# Fitting a nanobody to an ArsR-type helix-turn-helix protein

A lone cysteine sits among alanines and leucines on one helix of the target, an HTH arsR-type domain-containing protein from Actinophytocola sp. Arginines border this largely helical, nonpolar site.

Target sequence, possibly one domain of the protein: MDHDEVAERRFDVSRALDNRVRLAVLCALAAGDVPVADLVERMGGTVPGHLTVLRAAGLVDTGLAGRVRLASLHVVALLRALDAVASVERQPSG

Starting nanobody: QVQLQESGGGLVQAGGSLRLSCAASERTFSRYSIGWFRQAPGREREFLAQISSDGRSTYYAESVKDRTTISRDNAKNTVYLEMNNLNADDTGIYFCAASYLSFTRDELLYVYWGQGTQVTVSS

Predicted complex (target, then binder):
Amino acid sequence: MDHDEVAERRFDVSRALDNRVRLAVLCALAAGDVPVADLVERMGGTVPGHLTVLRAAGLVDTGLAGRVRLASLHVVALLRALDAVASVERQPSG
Amino acid sequence: QVQLQESGGGLVQAGGSLRLSCAASERTFSRYSIGWFRQAPGREREFLAQISSDGRSTYYAESVKDRTTISRDNAKNTVYLEMNNLNADDTGIYFCAASYLSFTRDELLYVYWGQGTQVTVSS
């Protein structure tokens, strides 16, 4: 894989995570495959556009019968790491 | 699939205390952060408190943190909400919900929701 392609992928992933609805979509998919219609019902009409961004970043795939799923277990690991980092208690300045 | 059930609602006198439970039968319940929300008639649902999956971190809405305690017993797949010094503004339907993420008040990030339990505070 070209080094420039990998570098661009990292930015695509970072941008994809910087959105409330996209993060919610990923969390819902961590629990299992979900039909696009169900995501739209829960999260609104912007979902198809968000799925395009998530798919382009390699975070989700469209499966059989219009179901959406996380692209790999690495995405689950990414969500858990994001949570772990966000949850670190800050130490007082010393 | 996680099915959540709230209990412990009902009629409470002003100045009294509320003790709610959120239970699930799924063993994977311990892998989720659990939040409590409430909804008064005609108002938007509001975040009250969250407890992390291992029970070690808690996060409270500023408006209730001085009188609210959230706790969990993962051996019993149950999360508890205790709120003291109730007033009429505490009347509403109380919901528990599960999320993959800690420290979030954003209801969109909660994947599973209970059906809610009514709490009514009489003056």

All structures and binding effects here come from prediction, with nothing measured in a laboratory. Residues are numbered sequentially along each chain, without an antibody numbering scheme.

The starting binder meets the target through CDR3. Its Leu101, Leu108 and Leu109 provide nonpolar contact, its Ser102 hydrogen-bonds to the target's Asp83, and its Asp106 forms a salt bridge with the target's Arg20. Each candidate mutates the baseline, the best design so far, and is compared with it.

## Candidate 1

Upon placing glutamate at binder position 100, valine at 101, arginine at 102 and tryptophan at 108, the complex is predicted to form less readily. No reliable pose emerges.

The original Tyr100, Leu101, Ser102 and Leu108 all touch the target, reaching its Ala30, Cys27, Asp83 and Met43, respectively. With all four changed together, none can be singled out. The baseline stays.

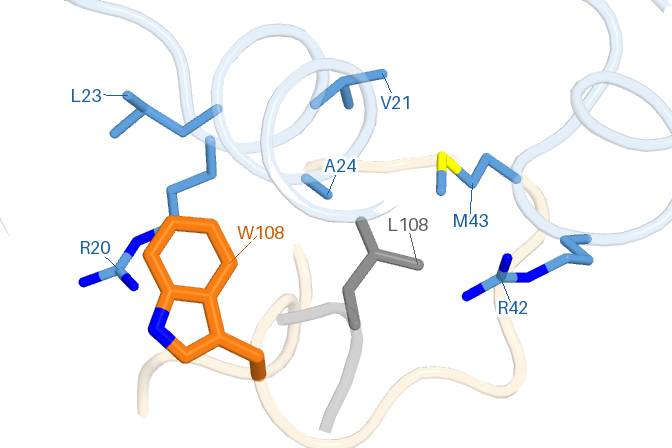
Tryptophan in place of Leu108 near the target's Arg20 and Met43, with the old side chain gray, the new one orange and target residues blue. Only one of the repeated predictions is pictured each time, with dashes for its possible hydrogen bonds; the description keeps to bonds found in a majority of the models.

## Candidate 2

Think of glycine in place of Ser30, threonine in place of Ser99, phenylalanine in place of Tyr100 and aspartate in place of Leu108 as a predicted downgrade to binding. The binder has no dependable placement.

Neither serine has a steady target contact. Phenylalanine lacks the hydroxyl of Tyr100, which hydrogen-bonds to the backbone of the target's Ala30, and aspartate brings charge where leucine meets the target's Met43. Either could matter, but the effects cannot be separated. All four are dropped.

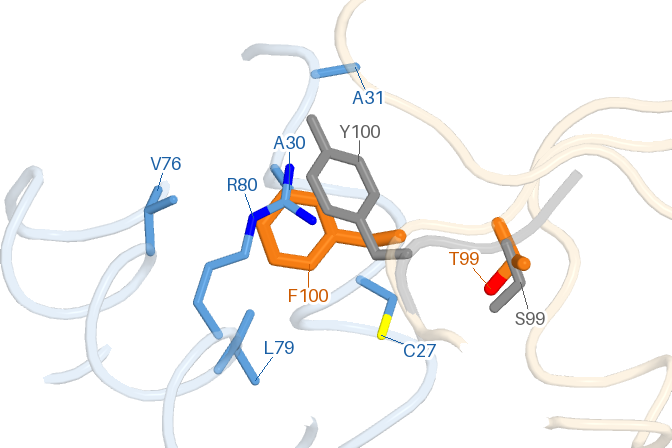
Phenylalanine in place of Tyr100 and threonine in place of Ser99, with the target's Cys27, Ala30 and Arg80.

## Candidate 3

With tryptophan in place of Ser53, the predicted binding outlook is positive.

This CDR2 serine has no steady partner, whereas the larger indole just grazes the target's Arg80. Aromatic rings pair well with arginine, which may help, though so light a touch is an incomplete explanation. Trp53 joins the baseline.

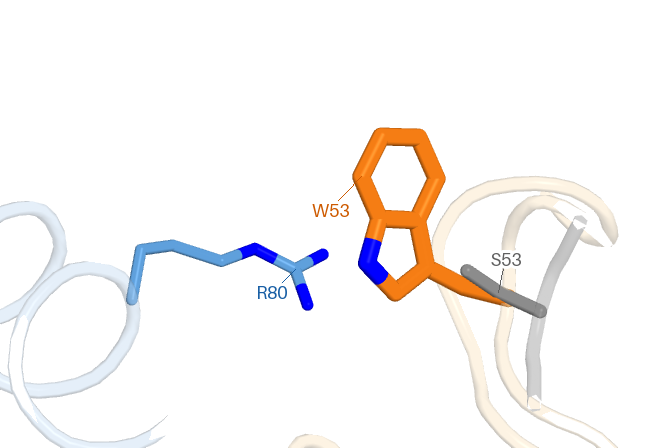
Tryptophan in place of Ser53 beside the target's Arg80.

## Candidate 4

Upon putting alanine in place of Leu109, the complex is predicted to form far less readily.

Leucine rests against the target's Leu23 and Ala24, and without it the model finds no convincing pose. A methyl group is probably too short to cover this nonpolar patch. Leu109 stays.

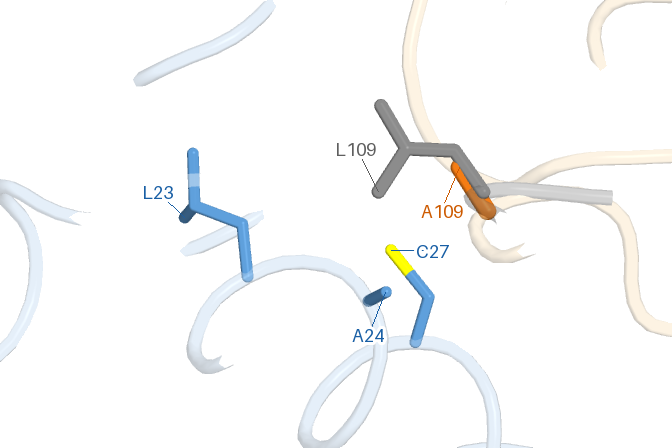
Alanine in place of Leu109, with the target's Leu23, Ala24 and Cys27.

## Candidate 5

Think of asparagine in place of Leu108 as a large downgrade to predicted binding.

Leucine lies against the target's Arg20 and Met43, while its backbone hydrogen-bonds to the target's Arg42. The mutant has no trustworthy pose. Asparagine is similar in size, so its polarity is the likely problem, and the baseline holds.

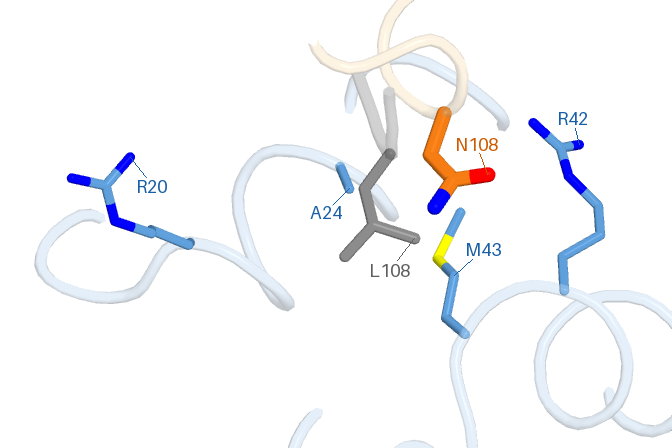
Asparagine in place of Leu108 near the target's Arg20, Arg42 and Met43.

## Candidate 6

For lysine in place of Tyr110, the computed binding outlook is strongly negative.

Tyrosine's only steady contact is a backbone hydrogen bond to the target's Arg42, which lysine could also make, yet the pose becomes uncertain. The contacts do not explain this. Charge repulsion or lost support for the loop are possibilities. Tyr110 is retained.

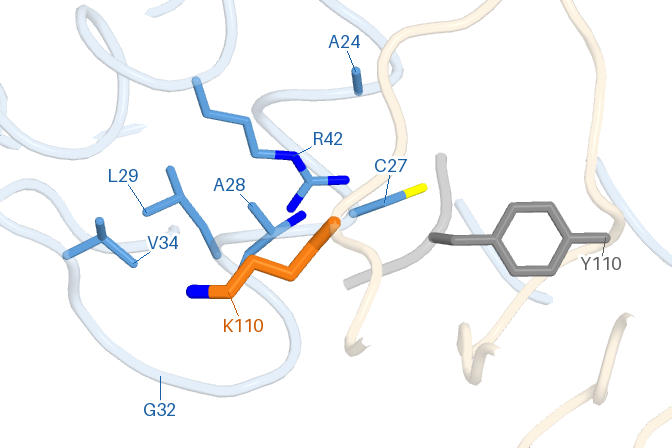
Lysine in place of Tyr110, laid onto the earlier design's pose, with the target's Ala28, Val34 and Arg42.

## Candidate 7

Upon introducing tryptophan in place of Leu108, this time alone, the modelled complex forms far less readily.

Leucine's fit against the target's Arg20 and Met43 gives way to no reliable pose. Since both indole and the polar asparagine fare badly, the spot seems to need a compact nonpolar group. This mutation may also have hurt candidate 1, and it is discarded.

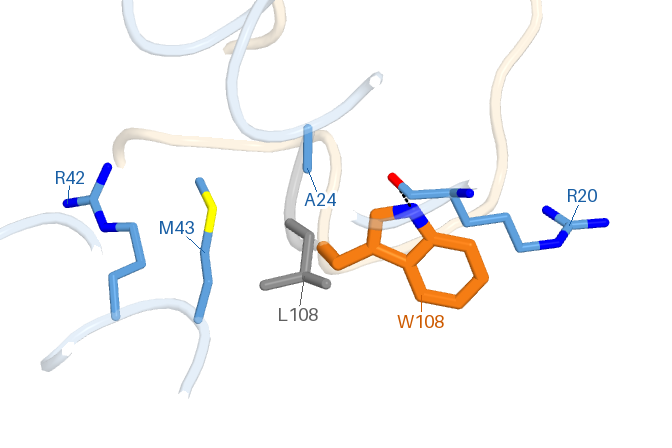
Tryptophan in place of Leu108, with the target's Arg20, Ala24 and Met43.

## Candidate 8

Think of tyrosine in place of Val111 as a predicted upgrade to binding.

Valine reaches only the target's Ala28. Tyrosine keeps that contact and extends to Arg42 and Met43 on a neighbouring target helix, apparently filling space that valine leaves open. Tyr111 is carried forward.

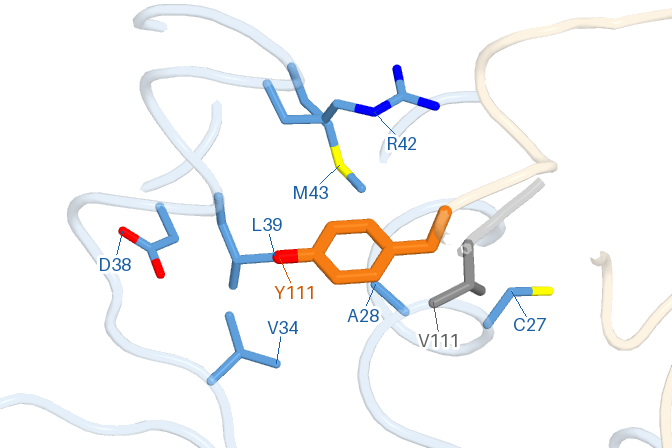
Tyrosine in place of Val111 among the target's Ala28, Arg42 and Met43.

## Candidate 9

Phenylalanine in place of Leu109 has a favorable binding outlook in the model.

The ring preserves leucine's contacts with the target's Leu23 and Ala24 and adds its Arg20. The binder's Tyr111 also gains the target's Leu39. Together with the alanine result, this suggests that the patch rewards more nonpolar surface. Phe109 enters the baseline.

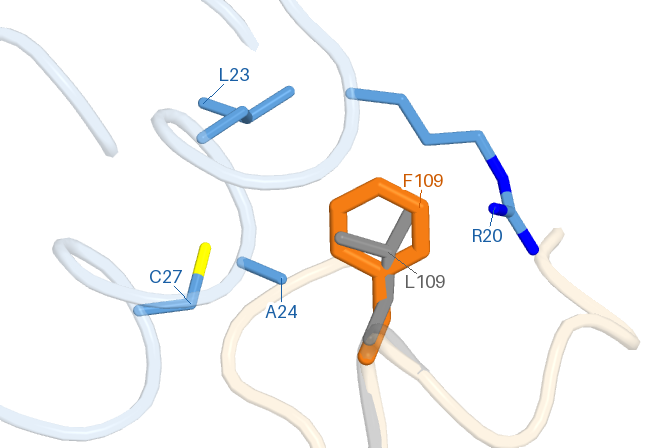
Phenylalanine in place of Leu109 against the target's Arg20, Leu23 and Ala24.

## Candidate 10

Upon putting asparagine in place of Arg31, the complex is expected to form about as readily.

Both versions of this CDR1 residue hydrogen-bond to the target's Arg80 through their backbone, so the side chain seems to matter little. A new hydrogen bond from the binder's Gln1 to the backbone of the target's Asp33 brings no clear benefit. Arg31 stays.

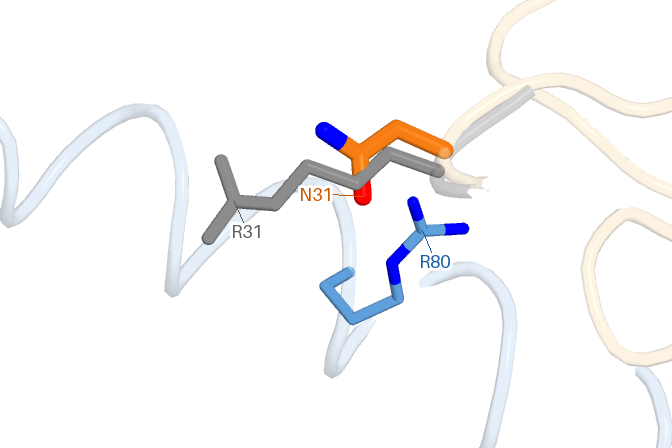
Asparagine in place of Arg31 beside the target's Arg80.

## Candidate 11

Think of glutamate in place of Phe109 as a severe downgrade to modelled binding.

The ring covers the target's Arg20, Leu23 and Ala24, whereas glutamate yields no settled pose. Although a carboxylate could pair with the arginine, burying it against leucine and alanine probably costs too much. Phe109 remains.

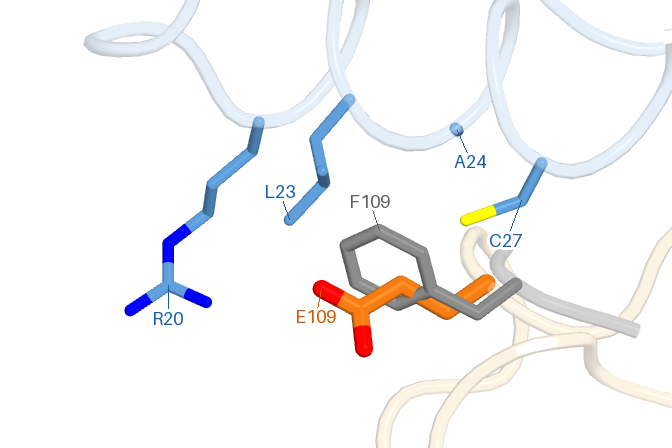
Glutamate in place of Phe109, with the target's Arg20, Leu23 and Ala24.

## Candidate 12

With isoleucine in place of Leu108, the predicted binding outlook is roughly neutral.

In the current baseline, leucine touches the target's Arg20, Val21, Ala24 and Met43. Isoleucine does the same, although the binder's Phe109 loses touch with that arginine. Matching size and hydrophobicity appears sufficient here. The baseline keeps leucine.

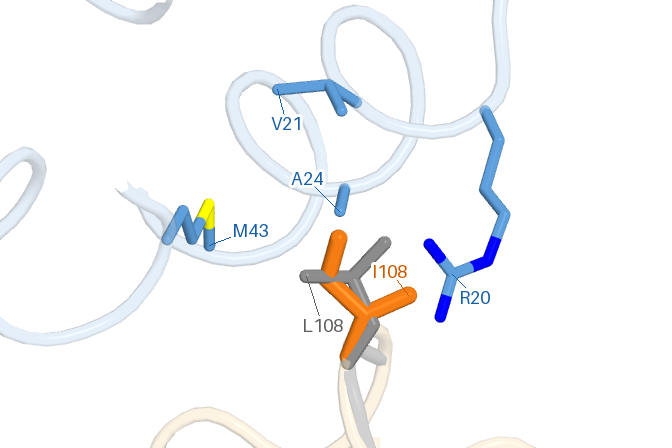
Isoleucine in place of Leu108 among the target's Arg20, Val21, Ala24 and Met43.

## Candidate 13

Upon introducing lysine in place of Leu101, the complex is predicted to form much less readily.

Leucine sits against the target's Cys27 and Asp83. Lysine instead ends up near the like-charged Arg80 of the target, and the pose shifts. The binder's Arg31 and Trp53 both lose that arginine, while its Tyr100 trades the target's Cys27 for Ala31 and its Phe109 picks up Cys27. Repulsion and lost packing plausibly combine, and Leu101 is kept.

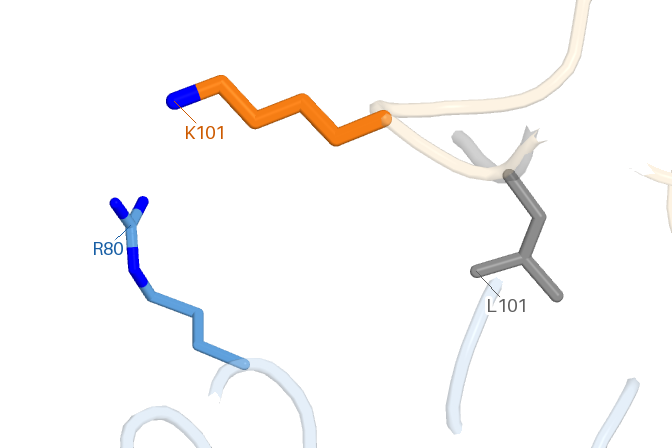
Lysine in place of Leu101 near the target's Arg80, with the old binder laid onto the new pose.

## Candidate 14

Think of tyrosine in place of Trp53 as a neutral mutation for predicted binding.

Tryptophan by now rests on the target's Arg80, and tyrosine does likewise. Either aromatic face seems to serve, so the baseline keeps Trp53.

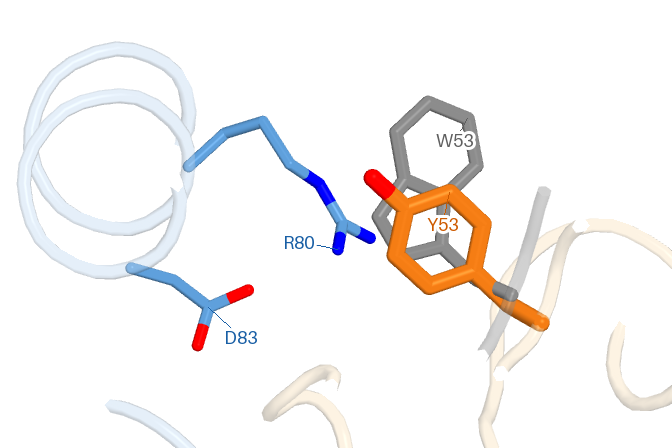
Tyrosine in place of Trp53, with the target's Arg80 and Asp83.

## Candidate 15

For isoleucine in place of Tyr59, phenylalanine in place of Tyr100, glutamine in place of Phe103 and tryptophan in place of Tyr112, the computed binding outlook is positive.

Tyr100 at this stage contacts the target's Cys27, Ala30, Leu79 and Arg80. Phenylalanine gives up a side-chain hydrogen bond to that arginine, keeps the backbone one and adds the target's Val76. Trp112 retains the target's Ala31 and gains its Ala28. Gln103 only brushes the target's Ser87, where Phe103 lay against it, and binder position 59 has no steady contact in either form.

Broader nonpolar packing may explain the gain, but no single mutation can take the credit. All four are carried forward.

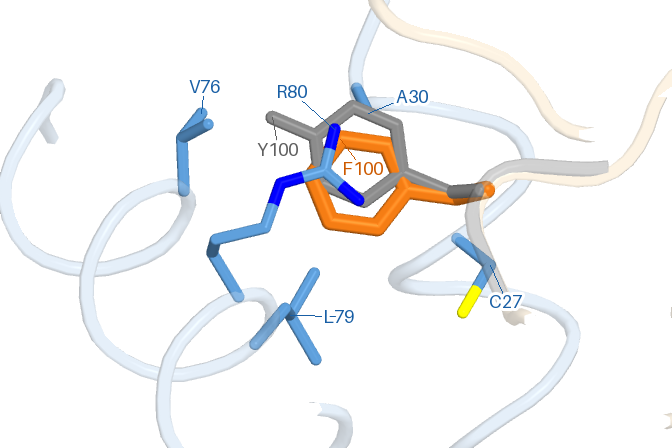
Phenylalanine in place of Tyr100 among the target's Cys27, Ala30, Val76, Leu79 and Arg80.

## Candidate 16

Upon putting phenylalanine in place of Tyr32, the modelled complex forms about as readily.

This CDR1 tyrosine hydrogen-bonds to the backbone of the target's Ala31, while phenylalanine simply leans on that residue. The hydroxyl appears dispensable, but with nothing gained, Tyr32 stays.

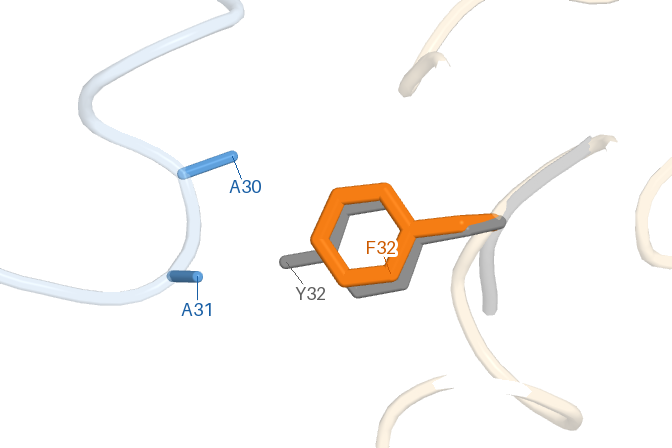
Phenylalanine in place of Tyr32 beside the target's Ala30 and Ala31.

## Candidate 17

Think of lysine in place of Phe100 as a downgrade to expected binding.

The ring nestles among the target's Cys27, Ala30, Val76, Leu79 and Arg80, but lysine only skims its Cys27, Ala30, Ala31 and Asp83. The binder's Arg31 and Trp53 also let go of Arg80, and its Tyr110 loses the bond to the target's Arg42. A flexible cation probably suits this nonpolar, arginine-edged surface poorly. Phe100 is retained.

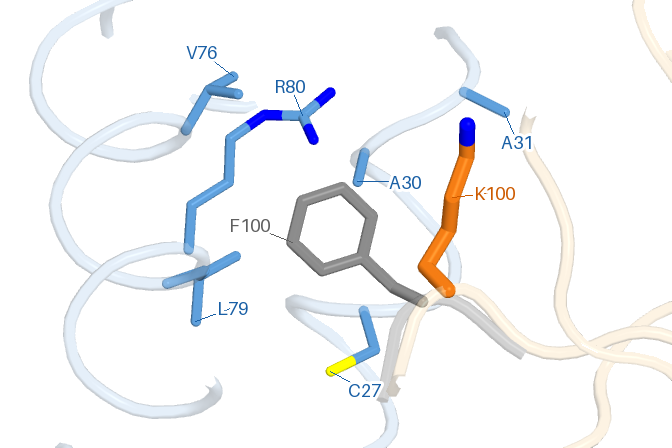
Lysine in place of Phe100, with the target's Cys27, Ala30, Ala31 and Arg80.

## Candidate 18

Serine in place of Tyr32 has a negative binding outlook in the model.

Serine loses the hydrogen bond to the target's Ala31 and finds no steady partner. Contacts rearrange elsewhere: the binder's Val2 and Tyr111 gain the target's Ala31 and Val34, respectively, and its Trp112 swaps packing on the target's Ala28 for a hydrogen bond to that residue's backbone. Meanwhile the binder's Leu108 loses the target's Val21 and Met43. Bulk at position 32 may help brace CDR3, and the baseline stands.

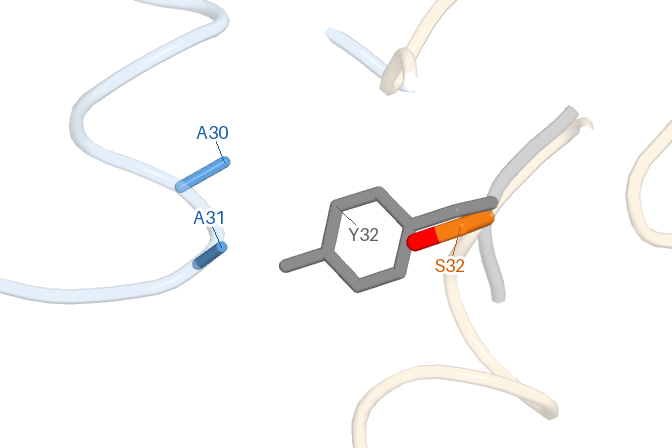
Serine in place of Tyr32, with the target's Ala30 and Ala31.

## Candidate 19

Upon introducing leucine in place of Tyr32, the complex is predicted to form about as readily.

Like serine, leucine loses the bond to the target's Ala31 and has no steady target contact, yet it is tolerated. Taken with phenylalanine, this suggests that nonpolar bulk matters more than the hydrogen bond. Tyr32 remains.

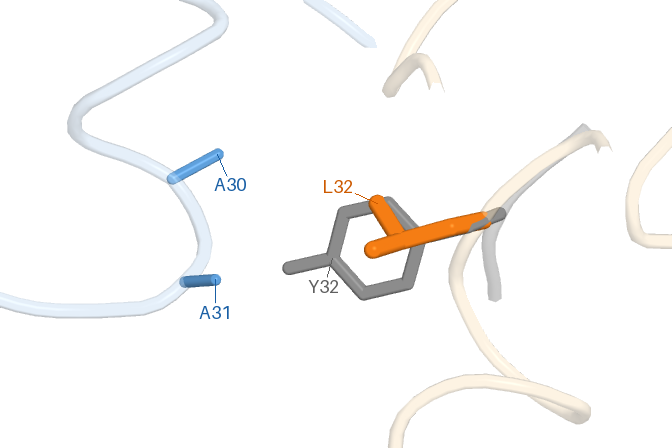
Leucine in place of Tyr32 near the target's Ala30 and Ala31.

## The resulting design

Candidate 15 is the best overall, with a confidently modelled interface and far better predicted binding than the start. It carries Trp53, Ile59, Phe100, Gln103, Phe109, Tyr111 and Trp112.

Final sequence: QVQLQESGGGLVQAGGSLRLSCAASERTFSRYSIGWFRQAPGREREFLAQISWDGRSTIYAESVKDRTTISRDNAKNTVYLEMNNLNADDTGIYFCAASFLSQTRDELFYYWWGQGTQVTVSS

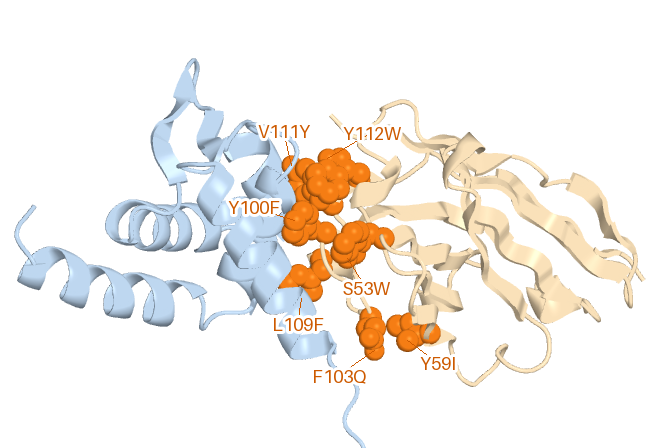
The whole final complex, with the target pale blue, the binder pale orange and side chains that differ from the start as orange spheres.

## What this target wants

The predictions favor a largely nonpolar CDR3 spread across the target's helices. That means an aromatic ring at binder position 100 and leucine at 101 around the target's Cys27, leucine or isoleucine at 108 against its Met43, phenylalanine at 109 over its Leu23 and Ala24, and tyrosine at 111 reaching its Leu39, Arg42 and Met43. Outside CDR3, they favor tryptophan or tyrosine at 53 against the target's Arg80, and a bulky, mostly nonpolar residue at 32.

The modelled interface also retains Ser102 bonded to the target's Asp83 and Asp106 paired with its Arg20, though neither binder residue is tested alone. Tyr110 appears worth keeping for reasons its contacts leave unclear.

The predictions disfavor lysine at binder positions 100, 101 and 110, polar or oversized residues at 108, alanine or glutamate at 109, and serine at 32.